# Side-chain swaps in a minibinder against MYG1

The starting design was a 68-residue minibinder with four helices, set against the MYG1 protein of Gammaproteobacteria. Every structure and every effect on binding described here was computed, not measured in an experiment.

Target sequence: MLVTHSGRFHADEIFAIAMIQMIKTVEITRTRDQEIIDQADIVLDVGAEYNPDTLRFDHHQNSFTKARPDGTPFATAGLVWEHFGSEILAKKGLKGDYEIEFAKQWVDQKIISDIDAVDNGLFTEDPRPSVSMVIGMMNASSTEDDEAQTAAFEQAIELTSGILNNVIKAAIKEAQNIVALEAYAKTVNNGILILDKHLPFKDFLYRHPEIKRVVYPRNDEQFGVYCNGKENHLPERFRGLRSDELNQITGLSDTVFCHKSGFMSVCNSHESALLMAKSE

Starting design: MTIEELAEKQIKVLLAYTVLPSDRKFIKKVVRRAAKKGKKALKKAYKEMIKHGLANRRTLRYLLRQIK

Predicted starting complex, target first:
């Protein structure tokens, strides 16, 4: 049995419920009755106790001071994500320790930290709509209308499960992309990174200044050369040239163009793109 | 407190959010170099980190506010 508070619901406990439902089926009771709270298997956002060993995840008590390294206070959503996030990600198919920890931090930073901050009264002057605002609007007109409020509560969980599933999917993709790029980076030779599939490498290059140029597939028939920083741009003699003129000066037969700044070039073969990447 | 002393404290915050060993090395290197150049360079380095996804905007705003 999972227990949370009665009355008005907020994004905090709704996100926590959505997380737990990814691991197990739970019967949910909304109450403030301490006897029921004491008997529950999991208690969210009520009961004035934080104890992950007994699955109590409240943050309202005066003794609760847990905060993130940047000062963002925890609320129930963040406490539950901290406790169950690795298990959820593993169940979603993520295998490696680095991938799991990267994705766990990514989800926290993209959405859960903001849910916790709003629940602790931060960003009250922000004019932009938030996920927390949207979930708060889903409460019934009267929270004492038990049938209407129960229906609203269930709808909020369904919406939040959809949001959280998509955020987790994006986190898994990001974690897998960055770990793959790190593996490719181990094969860099003379400052040239060669990719044989589509990966989002541009932000990655900021973290790897030893990579001077990237050879990558653009589509089924074209290959690109991308240069990491102005000091690594393609030779001035290639810049702004296309097709016949670029072929003539490079000795290649299938160039498409070199950008006027020299930051990138396109060829119709991997071999030509690699020769362009090696050019001085 | 010097800008370099502040930067060392800020590195600890960034590393608490940083998983990959290569990213941890890069963060230390970039922040320390920028701090030696002064507070203007340090602010610029953090803004570049936001641009390239090394830390989120809320964390970087927290750090930037500490630099007078």
């Amino acid at each position: 049995m999972l227990v949370t508070h009665s009355g008005r619901f907020h994004a905090d406990e709704i996100f926590a419920i959505a997380m737990i439902q990814m691991i197990k089926t739970v019967e949910i009771t909304r109450t403030r009755d301490q006897e029921i709270i004491d008997q529950a298997d999991i208690v969210l956002d009520v009961g004035a106790e934080y104890n992950p060993d007994t699955l109590r995840f409240d943050h309202h008590q005066n003794s609760f001071t847990k905060a993130r390294p940047d000062g963002t206070p925890f609320a129930t959503a963040g406490l539950v994500w901290e406790h169950f996030g690795s298990e959820i990600l593993a169940k979603k198919g993520l295998k490696g320790d680095y991938e799991i920890e990267f994705a766990k931090q990514w989800v926290d930073q993209k959405i859960i930290s903001d849910i916790d901050a709003v629940d602790n009264g931060l960003f009250t002057e922000d004019p932009r709509p938030s996920v927390s605002m949207v979930i708060g609007m889903m409460n019934a007109s009267s929270t004492e209308d038990d049938e209407a409020q129960t229906a609203a509560f269930e709808q909020a969980i369904e919406l939040t499960s959809g949001i959280l599933n998509n955020v987790i999917k994006a986190a898994i993709k990001e974690a897998q992309n960055i770990v793959a790029l790190e593996a490719y980076a181990k094969t860099v030779n003379n400052g040239i990174l060669i990719l044989d599939k589509h990966l989002p490498f541009k932000d990655f290059l900021y973290r790897h200044p030893e990579i001077k140029r990237v050879v990558y597939p653009r589509n089924d028939e074209q290959f690109g050369v991308y240069c990491n920083g102005k000091e690594n741009h393609l030779p001035e003699r290639f810049r702004g040239l296309r097709s016949d003129e670029l072929n003539q000066i490079t000795g290649l037969s299938d160039t498409v163009f070199c950008h006027k700044s020299g930051f990138m070039s396109v060829c119709n073969s991997h071999e030509s793109a690699l020769l362009m990447a090696k050019s001085e | 407190m010097t800008i370099e002393e502040l930067a060392e404290k800020q590195i600890k915050v960034l590393l608490a959010y940083t998983v990959l060993p290569s990213d941890r090395k890069f963060i230390k290197k970039v922040v320390r170099r920028a701090a030696k150049k002064g507070k203007k360079a340090l602010k610029k380095a953090y803004k570049e980190m936001i641009k390239h996804g090394l830390a989120n905007r809320r964390t970087l705003r927290y750090l930037l506010r500490q630099i007078k």

The binder's first and fourth helices met a target loop at Pro69 and Asp70, using Val13, Ala16, Tyr17, Thr59 and Tyr62. Binder Val19, Leu20 and Pro21 gathered around target Tyr98, while binder Phe26, Glu48, His52 and Leu54 covered a helical patch at target Tyr206 and Arg207. Salt bridges joined binder Asp23 to target Arg207 and binder Arg58 to target Asp114.

## Step 1: p.Val19Asn

With p.Val19Asn, in the loop after the binder's first helix, predicted affinity fell, and the starting design remained the running best. Valine had rested against target Tyr98, Glu101 and Phe102. Asparagine added a hydrogen bond to the Tyr98 backbone but lost touch with Phe102. A polar amide is costly to strip of water, and it probably suited this aromatic surface less well than valine's methyl groups.

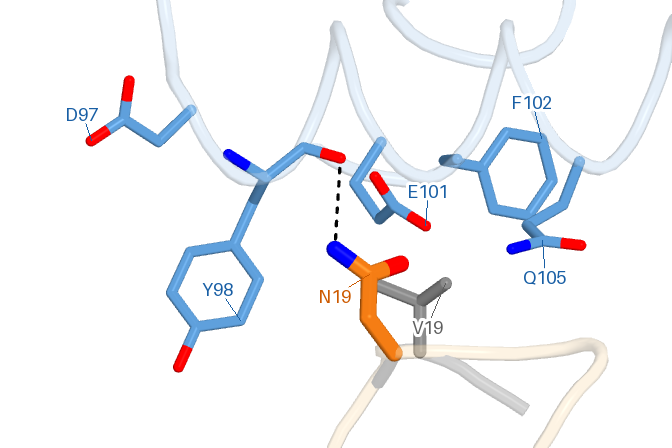
The p.Val19Asn swap, with the old side chain in gray, the new one in orange, and target residues including Tyr98, Glu101 and Phe102 in blue. Dashes in these pictures mark polar contacts in a single prediction; a bond that most other predictions lack is treated as absent in the text.

## Step 2: p.His52Glu

The third-helix swap p.His52Glu ranked far worse and was dropped. Both side chains lay against target Tyr206, so the contacts alone do not explain the loss. Plausibly, a carboxylate was unwelcome near target Asp203 and made a poorer partner for tyrosine than the histidine ring.

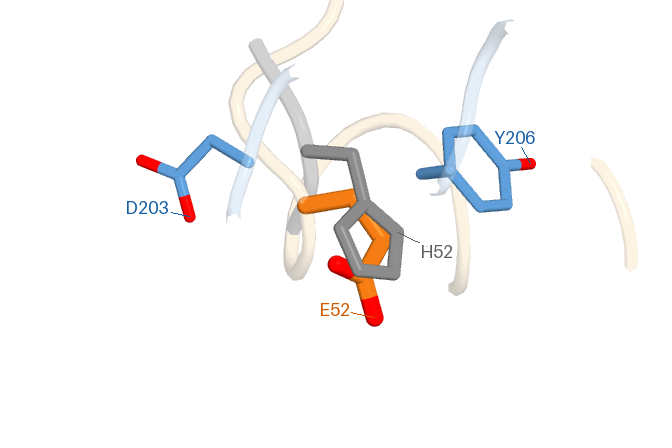
The p.His52Glu swap beside target Asp203 and Tyr206.

## Step 3: p.Arg24Lys

In the second helix, p.Arg24Lys outperformed the starting design in silico and gave a new running best. Neither side chain held a steady contact with the target, and both are positively charged, leaving the gain without an evident cause at the interface.

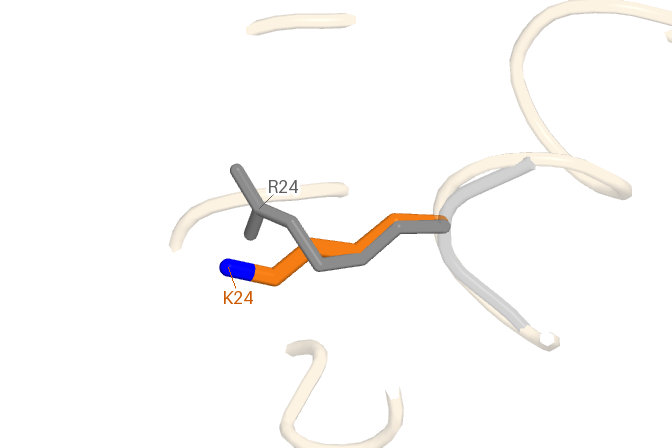
The p.Arg24Lys swap, with no target residue near enough to draw.

## Step 4: p.Val19Arg + p.Phe26Leu + p.Leu54Glu

The combination p.Val19Arg + p.Phe26Leu + p.Leu54Glu scored far below the running best and was discarded. The variant could not be placed reliably on the target. Previously, binder Val19 had touched target Tyr98, Glu101 and Phe102, second-helix Phe26 had covered target Tyr206 and Arg207, and loop residue Leu54 had leaned on that same arginine. Putting charges at nonpolar positions while removing an aromatic ring may have disrupted both patches, but no single swap can be blamed.

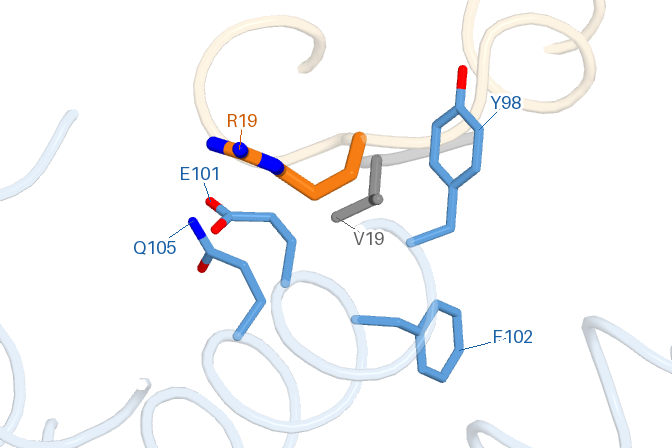
The p.Val19Arg swap, with the variant laid onto the earlier design's pose, near target Tyr98, Glu101, Phe102 and Gln105.

## Step 5: p.Glu48Lys

Predicted affinity was essentially unchanged by p.Glu48Lys, and the running best stayed as it was. Either residue reached from the third helix to target Tyr206. That contact probably relied on the methylene groups common to both, with little regard to the terminal charge.

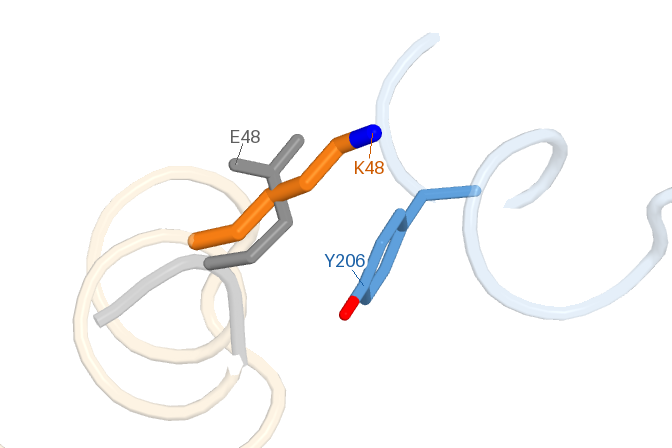
The p.Glu48Lys swap next to target Tyr206.

## Step 6: p.Thr59Lys

The fourth-helix variant p.Thr59Lys was expected to be a weaker binder and was set aside. Threonine had nestled against target Asp70 and hydrogen-bonded to it. Lysine formed a salt bridge instead, and the backbone of binder Ala16 gained a hydrogen bond to target Gln105. However, binder Asn56 and Arg58 lost their packing against target Gln109 and Thr72, respectively. Accommodating the long side chain may have cost more than the charge pairing returned.

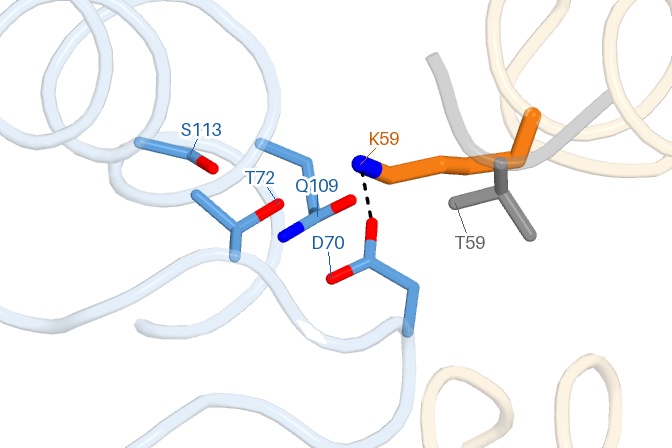
The p.Thr59Lys swap among target Asp70, Thr72, Gln109 and Ser113.

## Step 7: p.Lys12Glu + p.Glu48Lys + p.Ile50His

With p.Lys12Glu + p.Glu48Lys + p.Ile50His, predicted affinity rose, and all three swaps were carried forward. Binder positions 12 and 50, in the first and third helices, had no stable target contact before or after, and position 48 stayed against target Tyr206. Nearby, binder Met49 now met Tyr206, and the backbone of binder His52 hydrogen-bonded to target Arg207, suggesting a better-seated third helix. Since p.Glu48Lys alone had been neutral, the gain presumably needed at least one of the other swaps.

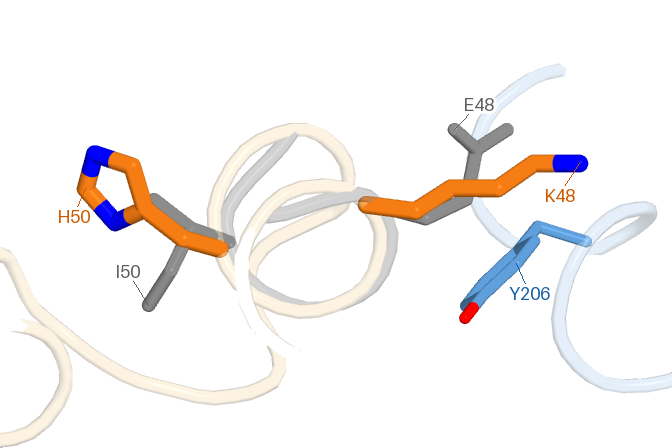
The p.Glu48Lys and p.Ile50His swaps, shown with target Tyr206.

## Step 8: p.Tyr62Asn

The swap p.Tyr62Asn, in the fourth helix, underperformed in silico and was not kept. The tyrosine had lain against target Asp70. Asparagine hydrogen-bonded to that residue's backbone instead, and binder Thr59 also lost its packing there. As at position 19, a new hydrogen bond apparently could not repay lost surface contact.

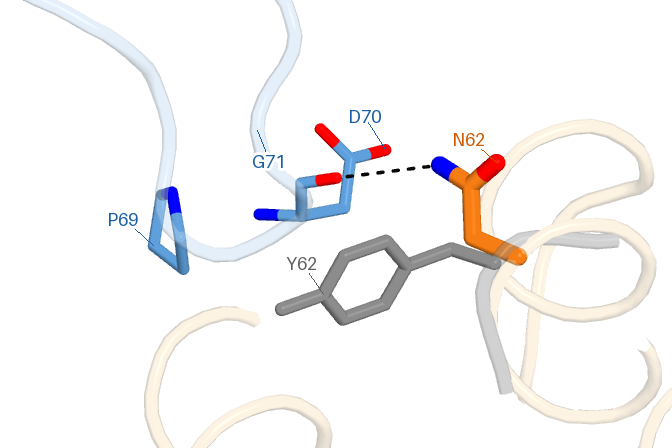
The p.Tyr62Asn swap beside target Pro69, Asp70 and Gly71.

## Step 9: p.Ile3Leu

Near the start of the first helix, p.Ile3Leu scored level with the running best and was not adopted. Neither residue engaged the target steadily, and exchanging one hydrophobic isomer for another probably disturbed little.

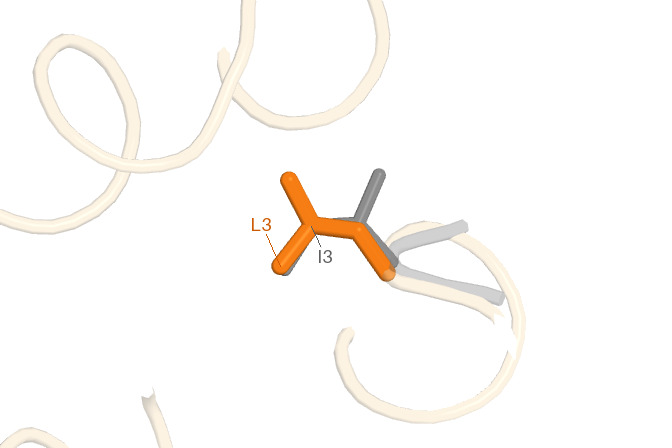
The p.Ile3Leu swap, with no target residue close enough to show.

## Step 10: p.Arg57Glu

The charge reversal p.Arg57Glu ranked about the same, so arginine stayed. From the fourth helix, it had formed a salt bridge with target Asp126 while sitting close to the positive target Arg128. Glutamate held no lasting contact. Losing an attraction and a repulsion together may have left the balance unchanged.

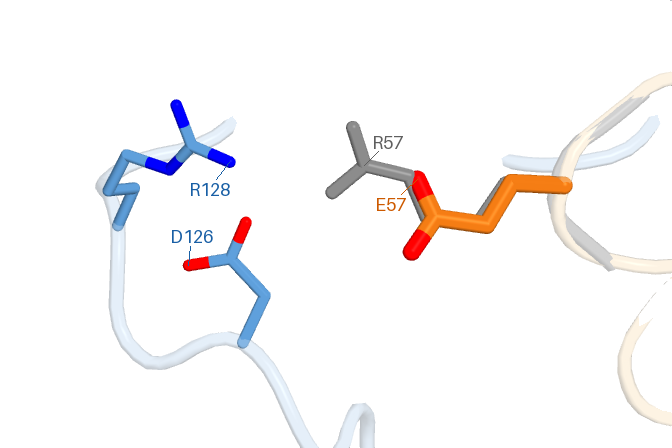
The p.Arg57Glu swap near target Asp126 and Arg128.

## Step 11: p.Thr59His

Under p.Thr59His, predicted affinity fell, and threonine was retained. Histidine hydrogen-bonded to target Asp70 and Gln109, but the bond from this position's backbone to Asp70 disappeared. Binder Asn56 traded its hydrogen bond to the Gln109 backbone for one to the side chain. Farther off, binder Phe26 left target Pro209, and binder His52 lost its backbone bond to target Arg207. Together with the lysine result, this suggests that larger residues here unsettle the surrounding fit.

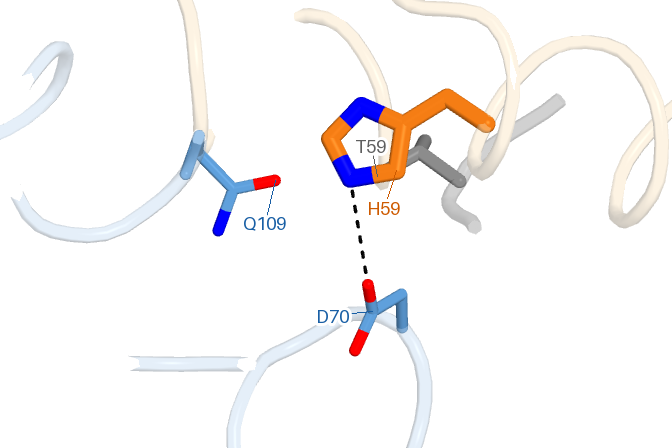
The p.Thr59His swap with target Asp70 and Gln109.

## Step 12: p.Phe26Leu + p.Met49Glu + p.Asn56Gln

The variant p.Phe26Leu + p.Met49Glu + p.Asn56Gln was expected to be a far weaker binder and was rejected. No dependable bound arrangement emerged. In the running best, Phe26 spanned target Tyr206, Arg207 and Pro209, Met49 also touched Tyr206, and loop residue Asn56 hydrogen-bonded to the backbone of target Gln109. Less nonpolar cover over Tyr206 and a longer amide at position 56 could each have contributed. This step shared p.Phe26Leu with step 4, which casts suspicion on that swap, although it was never tried alone.

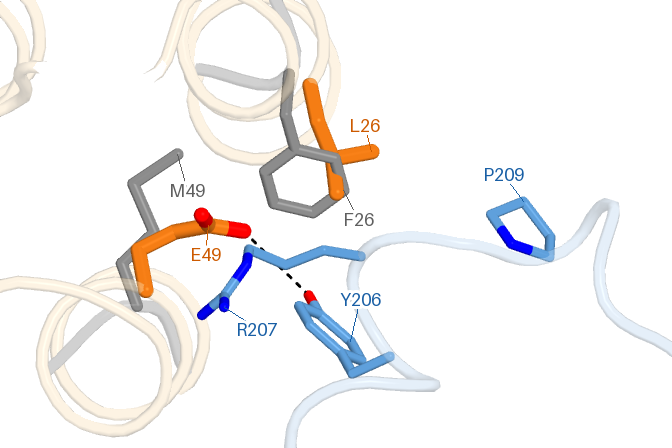
The p.Phe26Leu and p.Met49Glu swaps near target Tyr206, Arg207 and Pro209.

## Step 13: p.Ala55Met

In the loop before the fourth helix, p.Ala55Met scored above the running best and was carried forward. Neither alanine nor methionine made a persistent target contact, although the backbone of binder Tyr17 gained a hydrogen bond to target Gln105. The larger residue may have adjusted the binder's seating indirectly, but the contacts do not establish how.

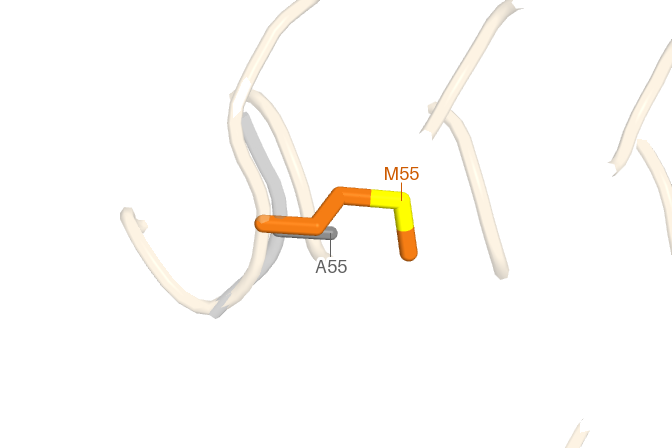
The p.Ala55Met swap, with no target residue within drawing distance.

## Step 14: p.Tyr17Ile

The first-helix swap p.Tyr17Ile left predicted affinity about where it was and was not taken up. Tyrosine had touched target Pro69, Asp70 and Gln109, with hydrogen bonds to Asp70 and, through its backbone, to Gln105. Isoleucine kept only the Pro69 contact, and binder Val13 also parted from Asp70. The polar bonds may have done little more than replace bonds to water, while both residues supplied nonpolar cover for the proline.

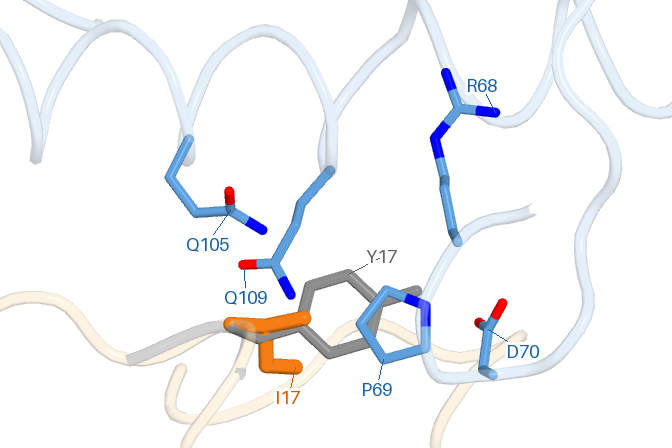
The p.Tyr17Ile swap among target Arg68, Pro69, Asp70, Gln105 and Gln109.

## Step 15: p.Arg61His

With p.Arg61His, in the fourth helix, the design ranked on a par with the running best, which was retained. Arginine had only grazed target Thr124 and histidine found no regular partner, so there was probably little to lose.

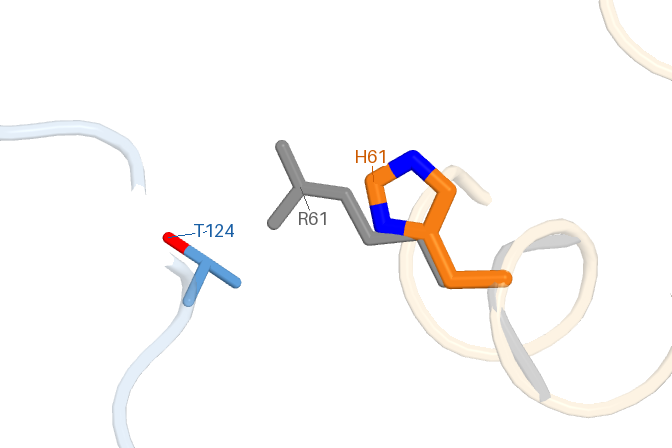
The p.Arg61His swap near target Thr124.

## The final design and the target's preferences

The best design overall came from step 13 and carried p.Lys12Glu + p.Arg24Lys + p.Glu48Lys + p.Ile50His + p.Ala55Met. It ranked far better than the start, and its interface was predicted with confidence.

Final design: MTIEELAEKQIEVLLAYTVLPSDKKFIKKVVRRAAKKGKKALKKAYKKMHKHGLMNRRTLRYLLRQIK

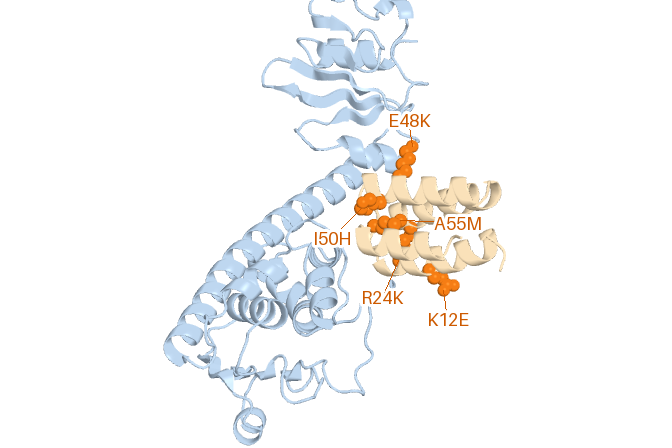
The whole final complex, with the target in pale blue, the binder in pale orange and the side chains that differ from the start as orange spheres.

Of the retained swaps, only p.Glu48Lys touched the target steadily. The predictions therefore favor preserving the main contacts while varying the positions around them.

At target Tyr206 and Arg207, they favor histidine over glutamate at binder position 52 and, less certainly, the nonpolar Phe26 and Leu54, while position 48 accepts either glutamate or lysine. Against target Tyr98 and Phe102, they favor a compact hydrophobic residue such as Val19. Along the target's Pro69 and Asp70 loop, they favor a small hydrogen-bonding residue at binder position 59 and an aromatic ring at 62, with either tyrosine or isoleucine at 17.

They weigh against a negative charge at position 52, added bulk at 59, changing several nonpolar contact residues at once, and giving up packing at 19 or 62 for a hydrogen bond.